Designing a minibinder for a Panagrolaimus glycine N-acyltransferase-like protein

This site asks one small protein to satisfy several kinds of chemistry. Exposed strand edges offer backbone hydrogen bonds, aromatic and aliphatic side chains offer greasy surface, and charged groups lie among them. The target is a glycine N-acyltransferase-like protein from Panagrolaimus, possibly a single domain of it, and the binder has 78 residues. All structures and binding effects here come from computation, not experiment.

Target sequence: MSKEQQTQLLNECGNGINLPEGYFFDDISSQSDMDVIIDTWKYGDKSEMKIIEAYIKNMPFSMIRESATEKPVSFEHSDNRGCLAHLFTLEQHRNKGLGSAVEKTICFKLIKNKIIPFKFIEISNSEVLESTLRSKYWTLWENSNGPVCHDWVRAEDKIIA

Starting binder: RRRRTMRQSAVPNPNLVEIAKNFLDKAKKGGYKDIKLKSLVVVKDDDEGEKELEELVNDLLDIADEYNVDLEISIIRP

Modelled complex:
Amino acid sequence: MSKEQQTQLLNECGNGINLPEGYFFDDISSQSDMDVIIDTWKYGDKSEMKIIEAYIKNMPFSMIRESATEKPVSFEHSDNRGCLAHLFTLEQHRNKGLGSAVEKTICFKLIKNKIIPFKFIEISNSEVLESTLRSKYWTLWENSNGPVCHDWVRAEDKIIA
Amino acid sequence: RRRRTMRQSAVPNPNLVEIAKNFLDKAKKGGYKDIKLKSLVVVKDDDEGEKELEELVNDLLDIADEYNVDLEISIIRP
Repeated sequence: MSKEQQTQLLNECGNGINLPEGYFFDDISSQSDMDVIIDTWKYGDKSEMKIIEAYIKNMPFSMIRESATEKPVSFEHSDNRGCLAHLFTLEQHRNKGLGSAVEKTICFKLIKNKIIPFKFIEISNSEVLESTLRSKYWTLWENSNGPVCHDWVRAEDKIIA
Repeated sequence: RRRRTMRQSAVPNPNLVEIAKNFLDKAKKGGYKDIKLKSLVVVKDDDEGEKELEELVNDLLDIADEYNVDLEISIIRP
């Protein structure tokens, strides 16, 4: 997210983000909330499940509840880098702008904490990539060969060249 | 050699080490276990970049050892 995009998001979201009727932003207030969020991490690395609670509790986080049930229905968290992770909306609550609203909110919180929001998108996920390219808040990082990709390593041993 | 790592414009958050230490301190005080330190490094795709990467990885491993956590690094070669 560029400096100009950060400024724009602060200006547009500074007075709050409107939600559809029947939804509201809220903080995690119980283990039941955490369990709902973790249960949506069905196909992730099992080692990541134990870490997610630490990120949610100790980094900026965004969550929307349904008023009728007071249950979490849309959420996103940040890892320790400010990297957005696990943007998720329960299927029956999709296509109402809830996912966009939670992402703007966590970005606002990150920027307020002097943390630049960023995210990785799988290059095979054309729907999420196209949605991100339509956003005024995101810039795809590219070079002459196309989108800039990343490698990752688990450094349990030192990497020596 | 000039210290260009961690401060160069290619890093999304120029204070990533400070952010990471703040997170690790809070998480340890909260009693969280199985914490992973995630980092991001941006280096040139050449011999100088690979040498810089080795230095950065070794510095990050020292922080991970200090906090007794696992380390994961995302590497970008523009």

Each trial mutates the parent, meaning the best binder so far.

Trial 1 is I19K/K36V. Binder Ile19 rests on target Ile115, while Lys36 touches target Ile51 and sits by both Glu48 and Arg154. Is the variant predicted to bind any differently from the parent? No, essentially no differently, so the parent stays. Lys19 hydrogen-bonds to the backbone of target Lys114, and Val36 keeps the Ile51 contact. Shedding both a salt bridge and a repulsion may roughly cancel out.

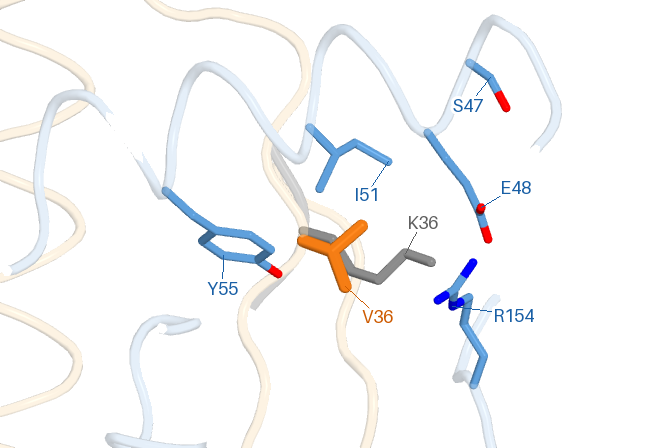
K36V near target Glu48, Ile51 and Arg154, with the old side chain gray, the new one orange and target residues blue. Each close-up shows one of several predicted models, with close polar atoms joined by dashes; the description keeps to bonds found in a majority of the models.

Trial 2 is N13G/K33E/E72R. Binder Asn13 hydrogen-bonds to the backbone of target Arg81 and Ile116, Lys33 has no steady partner, and Glu72 lies against target Trp152. Is this a stronger or weaker predicted binder than the parent? Weaker, and it is dropped. No reliable pose emerges, so the loss of the Asn13 side chain is only a suspect.

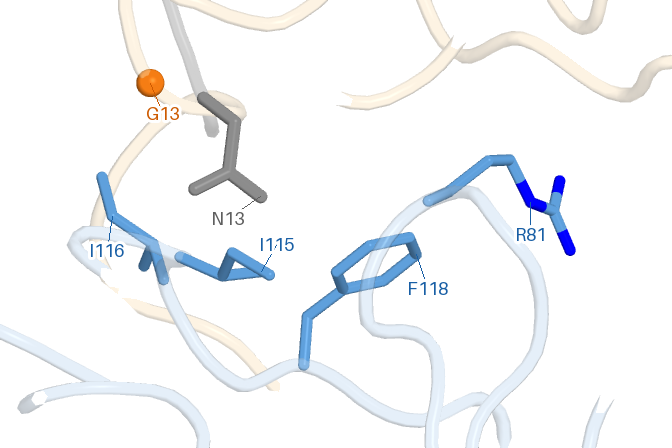
N13G with target Arg81, Ile115 and Ile116.

Trial 3 is N15Q/Y32H/K38T. Binder Asn15 grazes target Lys114, Tyr32 covers target Glu53, Ala54 and Lys57, and Lys38 meets target Tyr55, Asp79, Asn80 and Arg81. Does the prediction say this helps, hurts or is neutral? It hurts, and the parent stays. Gln15 settles against Lys114, but His32 keeps only Ala54, Thr38 loses Tyr55 and Asp79, and the binder shifts. The smaller side chains probably cover too little.

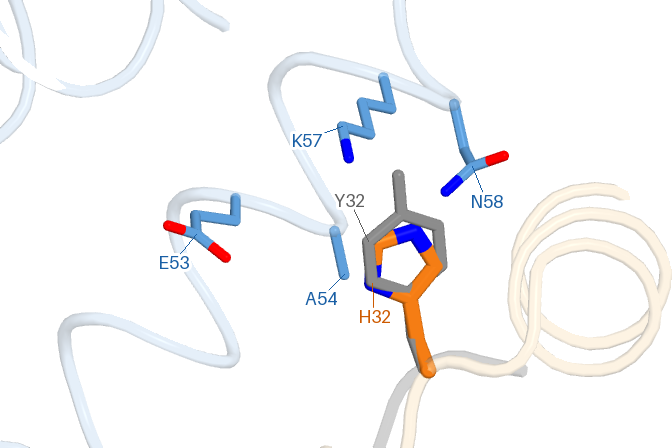
Y32H with target Glu53, Ala54 and Lys57.

Trial 4 is R3F/R7P/K36F. Binder Arg3 and Arg7 hold no steady contact, and Lys36 lies on target Ile51 among mixed charges. Is the combination likely to strengthen binding? Yes, it is predicted to, and it becomes the parent. Phe3 reaches target Leu140, Phe36 rests on Ile51, and Pro7 finds no steady partner. Pairing nonpolar surfaces plausibly explains the gain, though no single mutation is isolated.

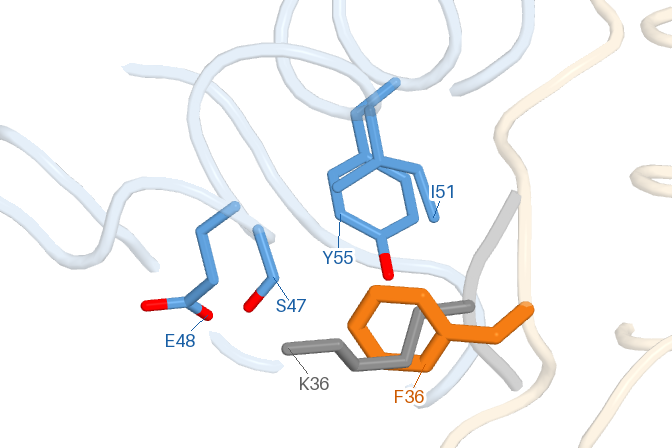
K36F with target Glu48, Ile51 and Tyr55.

Trial 5 is P12Y/L16Q/S74E. Binder Pro12 sits on target Phe118, Leu16 leans on target Arg81, and Ser74 skims Arg81 and His150. What is the computed verdict: help, hindrance or neither? Neither, really, so the parent stays. In a shifted pose, Tyr12 spans target Phe118 and Phe120, Glu74 meets target Trp152, and Gln16 loses touch. Gains and losses may balance.

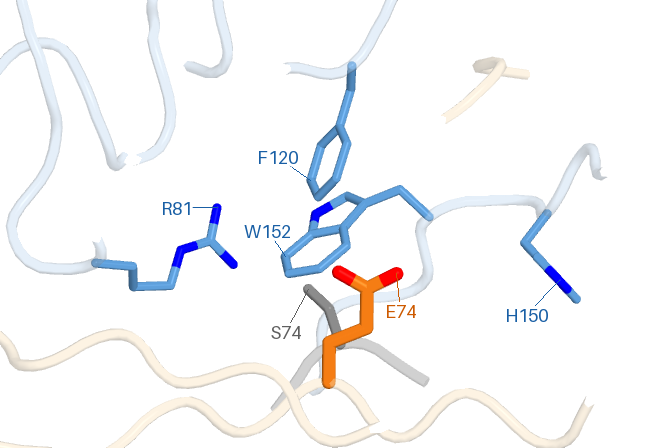
S74E with target Arg81, His150 and Trp152.

Trial 6 is D34E/S74E. Binder Asp34 touches target Lys50, and Ser74 again only skims target Arg81 and His150. Does modelled binding differ from the parent's? Yes, it is stronger, and both mutations carry forward. Glu34 forms a salt bridge with Lys50, and Glu74 forms one with Arg81. Glutamate's reach seems to suit these cations, although Glu74 made no such bridge in the company it had in trial 5.

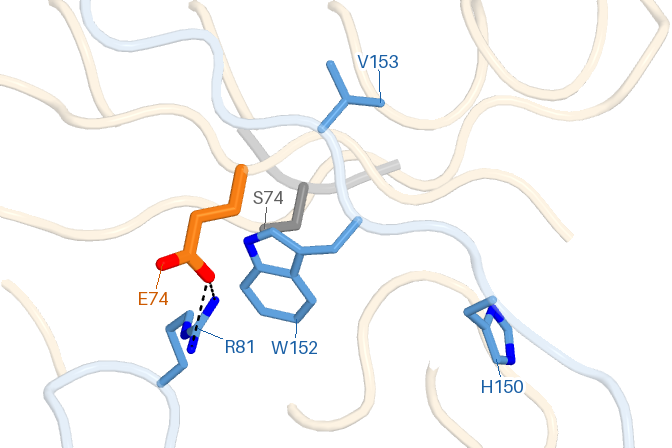
S74E with target Arg81, Trp152 and Val153.

Trial 7 is F3R/M6V/N13Q/E74S. Binder Phe3 now nestles among target Ile123, Leu129, Leu140, Pro147, Val148 and Cys149. Binder Met6 pairs with the backbone of target Thr139, Asn13 holds the backbone of target Arg81 and Ile116, and Glu74 bridges to Arg81. Is predicted binding stronger or weaker? Weaker, so the parent stays. Gln13 keeps its hydrogen bonds and Val6 moves to target Trp141, but Arg3 finds no steady partner and the pose changes. Vacating the greasy pocket and losing the salt bridge probably both cost something.

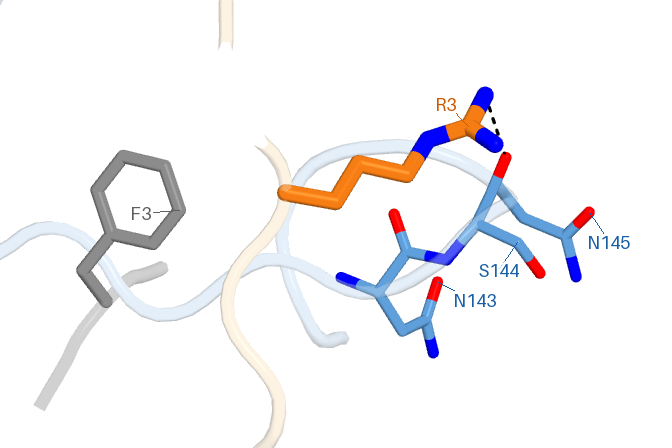
F3R near target Asn143, Ser144 and Asn145, with the old binder laid onto the new pose.

Trial 8 is R4P/T5A/M6V. Binder Arg4 lies on target Phe118, Phe120 and Trp141, pairing with the Trp141 backbone. Binder Thr5 and Met6 hydrogen-bond to target Lys119 and Thr139, respectively. Helpful, harmful or neutral in the model? Very harmful, and it is dropped. Pro4 and Ala5 make only glancing contact, and Val6 takes over the Lys119 pairing. Proline lacks a backbone NH, which may help push this segment out of register.

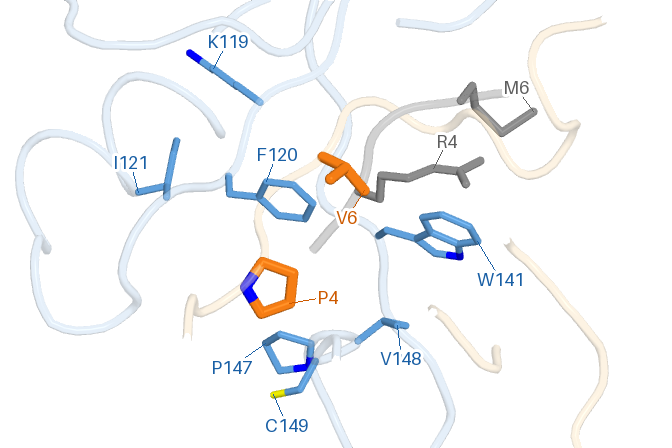
M6V and R4P near target Lys119, Phe120 and Trp141, with the old binder laid onto the new pose.

Trial 9 is N15V/F23W/A27R/E74D. Binder Asn15 hydrogen-bonds to target Lys114, and Phe23 fits against target Ala54, Tyr55, Asn58, Met59 and Asn80. Binder Ala27 brushes Asn58, and Glu74 pairs with target Arg81. Is stronger binding likely? No, it is predicted to be far weaker, and the parent stays. The model finds no dependable arrangement, so crowding by Trp23 or Arg27 and the shorter reach of Asp74 remain guesses.

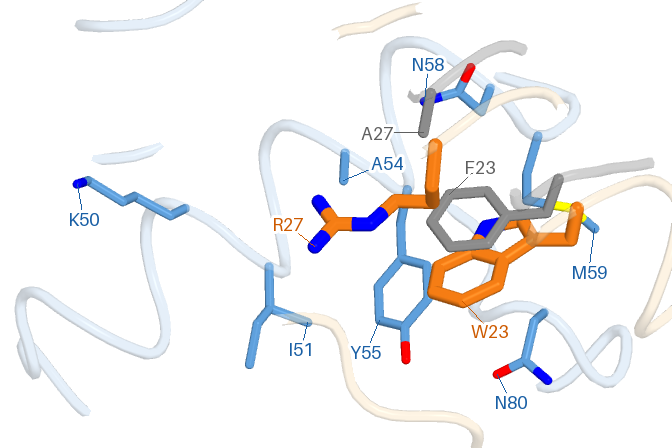
F23W and A27R with target Tyr55, Asn58, Met59 and Asn80.

Trial 10 is R4F/A20V. Binder Arg4 stretches across target Phe118, Phe120 and Trp141, and Ala20 grazes target Asn80. Does the model call this a help, a hindrance or neither? A hindrance, so it is set aside. Val20 still only grazes Asn80, while Phe4 loses the firm contacts and backbone pairing. A long, flexible cation may suit these aromatic rings better than another ring does.

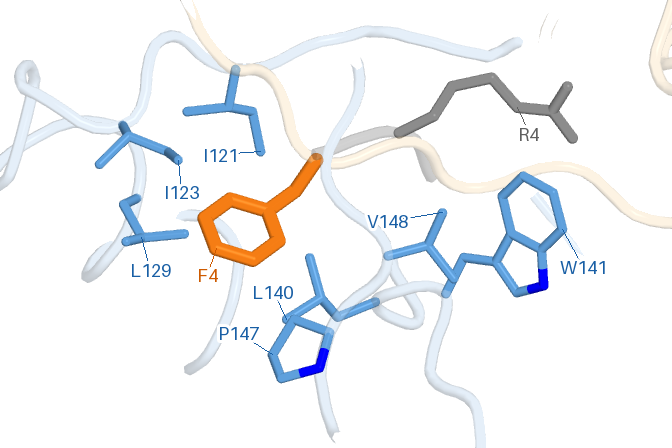
R4F with target Ile121, Leu140 and Trp141.

Trial 11 is P12L/L16I/L37M. Binder Pro12, Leu16 and Leu37 rest on target Phe118, Arg81 and Asn80, respectively. Should predicted binding change? Yes, it weakens, and the parent stays. Ile16 keeps Arg81, but Leu12 leaves Phe118, Met37 loosens from Asn80, and the binder's first residues lose contacts as the pose moves. Shape appears to matter even when the chemistry is conserved.

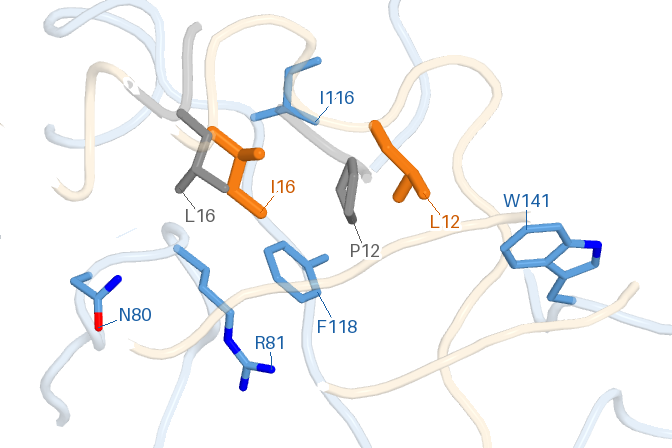
L16I and P12L with target Arg81, Ile116 and Phe118.

Trial 12 is F3K/A10D/L61P/I73M. Binder Phe3 fills its pocket, Ala10 brushes target Trp141, Leu61 has no steady target contact, and Ile73 meets target Ala155 and Ile159. Is the variant modelled as stronger or weaker? Much weaker, and it is dropped. The pose shifts, Lys3 keeps only target Ile123, and Met73 disengages, while Asp10 reaches target Ser2 and Lys3. The pocket probably disfavors charge, and Pro61 may also disrupt its own helix.

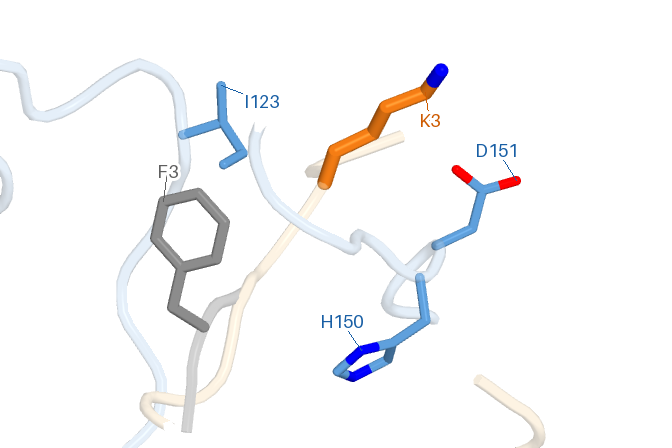
F3K near target Ile123, His150 and Asp151, with the old binder laid onto the new pose.

Trial 13 is F3R/T5S. Binder Phe3 occupies the pocket and pairs with the backbone of target Ile121, while Thr5 holds target Lys119 and Trp138. Is this predicted to help, hurt or do neither? It hurts greatly, so the parent stays. In the altered pose, Arg3 retains just target Val148 and Cys149, and Ser5 has no steady contact. Both side chains may have been keeping the backbone aligned.

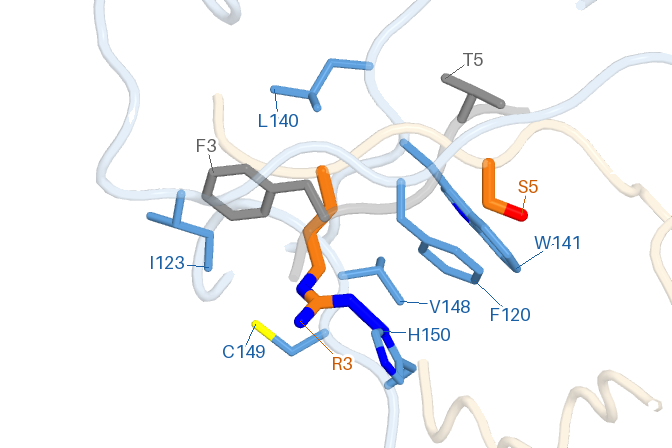
F3R and T5S with target Ile123, Leu140, Val148 and Cys149.

Trial 14 is R4N/L37S/L40V/L61E. Binder Arg4 covers the target's aromatic patch, Leu37 touches target Asn80, Leu40 touches target Phe120, and Leu61 has no steady partner. Is this likely to strengthen binding? No, the prediction is far weaker, and it is dropped. Asn4 keeps target Phe120 and Trp141 but loses Phe118. Ser37 and Val40 fall away from their partners, and Glu61 skims target Ile159. Lost nonpolar bulk is a plausible cause.

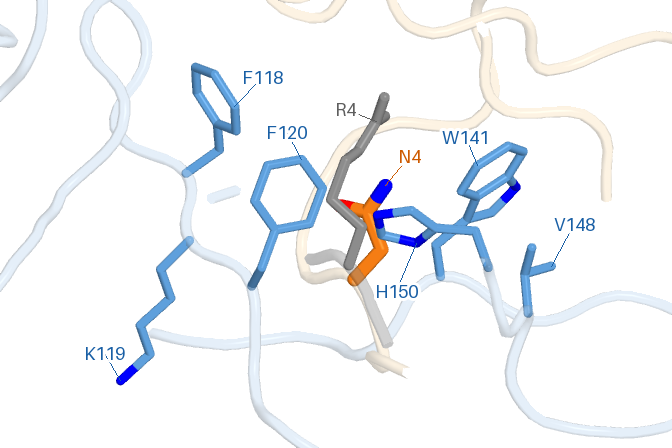
R4N with target Phe118, Phe120 and Trp141.

Trial 15 is R2K/F3K/I75M. Binder Arg2 bridges to target Glu122 and pairs with the His150 backbone, Phe3 sits in its pocket, and Ile75 pairs with target Val153. Help, hindrance or neither, by computation? A hindrance, and the parent stays. The binder moves, neither lysine holds the target steadily, and Met75 only brushes target Ala161. Again, a cation at position 3 accompanies a loosened N-terminal strand.

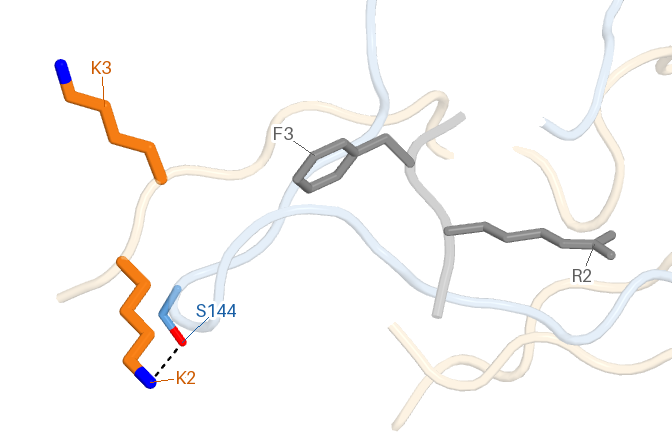
F3K and R2K near target Ser144, with the old binder laid onto the new pose.

Trial 16 is A27N/G30N/F36L/P78I. Binder Ala27 grazes target Asn58, Gly30 has no steady contact, Phe36 rests on target Ile51, and Pro78 skims target Val148 to His150. Would modelled binding be any different? Yes, stronger, and this becomes the parent. Both new asparagines hydrogen-bond to Asn58. Leu36 keeps Ile51 and adds a backbone hydrogen bond to target Tyr55, while Ile78 reaches target Trp141. Matching amide with amide and aliphatic with nonpolar surface could each contribute.

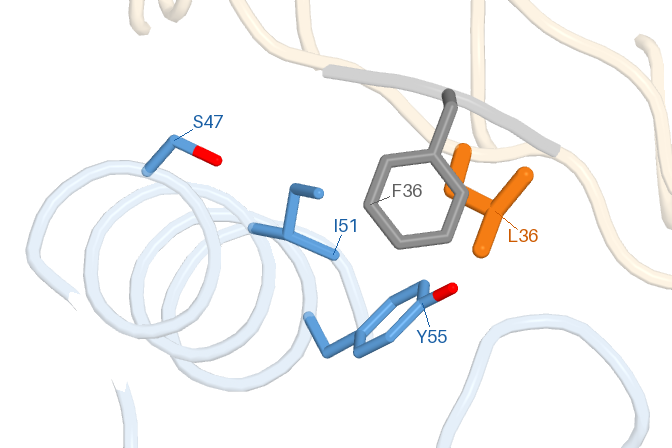
F36L with target Ser47, Ile51 and Tyr55.

Trial 17 is F3Y/Y32K/V57I/I76Y. Binder Phe3 is in its pocket, Tyr32 covers target Glu53, Ala54 and Lys57, Val57 touches target Ile159, and Ile76 touches target His150. Is the predicted binding stronger or weaker? Far weaker, so the parent stays. Without a trustworthy pose the cause is unresolved, though the pocket may not accept a hydroxyl.

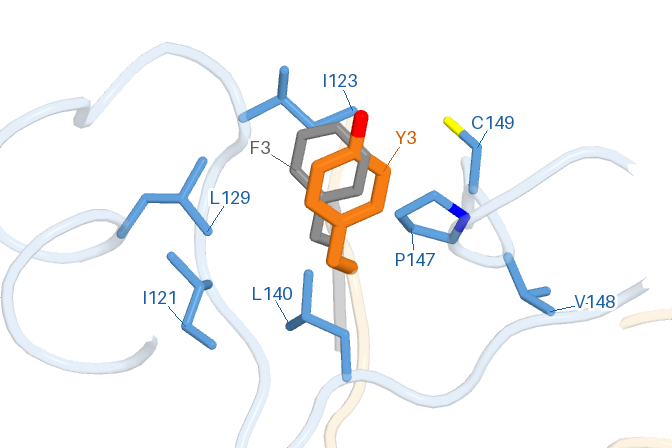
F3Y with target Ile123, Leu129, Leu140 and Pro147.

Trial 18 is T5A/I19L/K33T. Binder Thr5 hydrogen-bonds to the backbone of target Lys119 and touches Trp138, Ile19 rests on target Ile115, and Lys33 has no steady partner. Does the model rate this helpful, harmful or neutral? Very harmful, and it is dropped. Leu19 and Thr33 behave like their predecessors, but Ala5 loses its hydrogen bonds and the binder's first residues lose contacts. That points to Thr5, whose hydroxyl and strand-favoring branched shape alanine lacks.

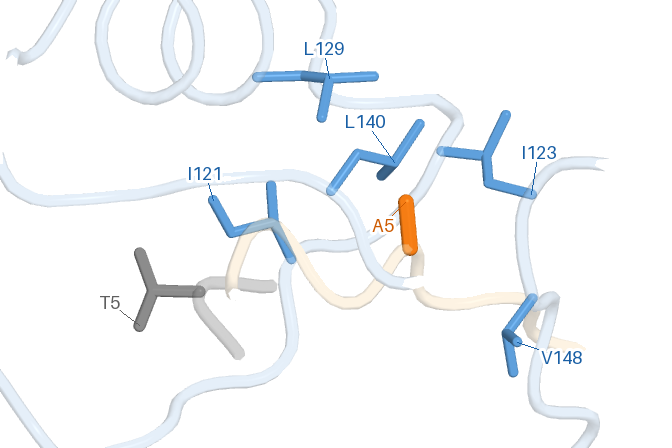
T5A near target Ile121, Leu140 and Val148, with the old binder laid onto the new pose.

Trial 19 is L16Q/S39G. Binder Leu16 no longer holds the target steadily, and Ser39 brushes target Arg81. Is binding likely to strengthen? Yes, by prediction, and both mutations are kept. Gln16 and Gly39 only graze Arg81, and small gains and losses occur elsewhere. The contacts do not explain this result.

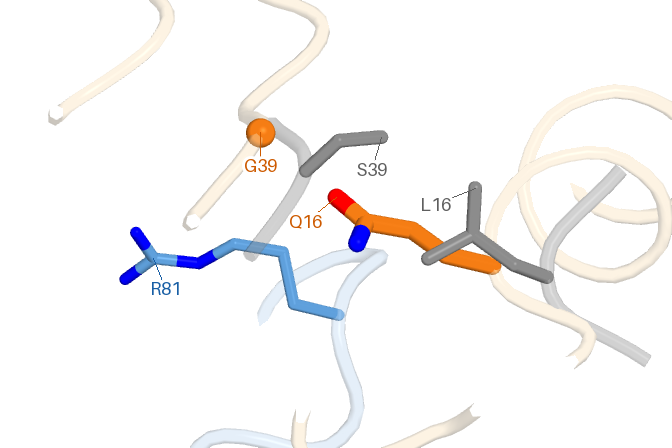
S39G and L16Q with target Arg81.

The trial 19 design is the best overall, predicted with a confident interface to bind far better than the start. It carries R3F/R7P/L16Q/A27N/G30N/D34E/K36L/S39G/S74E/P78I.

Final binder: RRFRTMPQSAVPNPNQVEIAKNFLDKNKKNGYKEILLKGLVVVKDDDEGEKELEELVNDLLDIADEYNVDLEIEIIRI

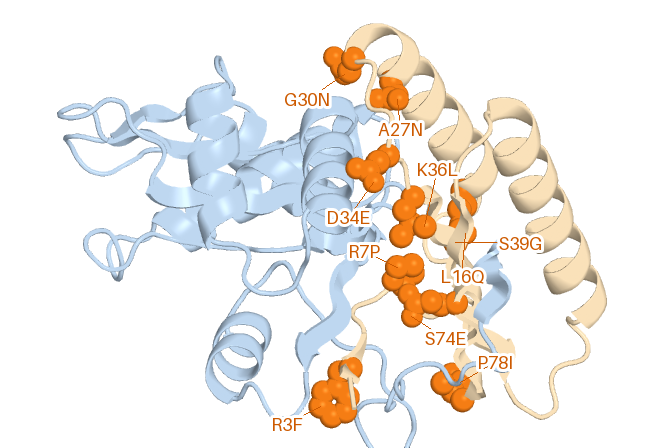
The final complex, with the target pale blue, the binder pale orange and side chains that differ from the start shown as orange spheres.

The predictions favor a binder whose N-terminal segment pairs with the target's backbone and carries three well-fitted side chains. These are Phe3 in the nonpolar pocket around target Ile123, Leu129 and Leu140, Arg4 across the target's aromatic rings, and Thr5 at target Lys119. Every variant that replaces one of them fares worse, though always alongside other mutations.

Elsewhere, the favored binder has glutamates at 34 and 74 near target Lys50 and Arg81, asparagines at 27 and 30 for target Asn58, and nonpolar residues at 36 and 78 for target Ile51 and Trp141. It retains Asn13 for backbone hydrogen bonds, Phe23 and Tyr32 against the target's helix, and a C-terminal strand paired with the target's own. The predictions argue against a cation at binder position 3, proline at 4, a smaller residue at 5, and trimming the leucines at 37 and 40.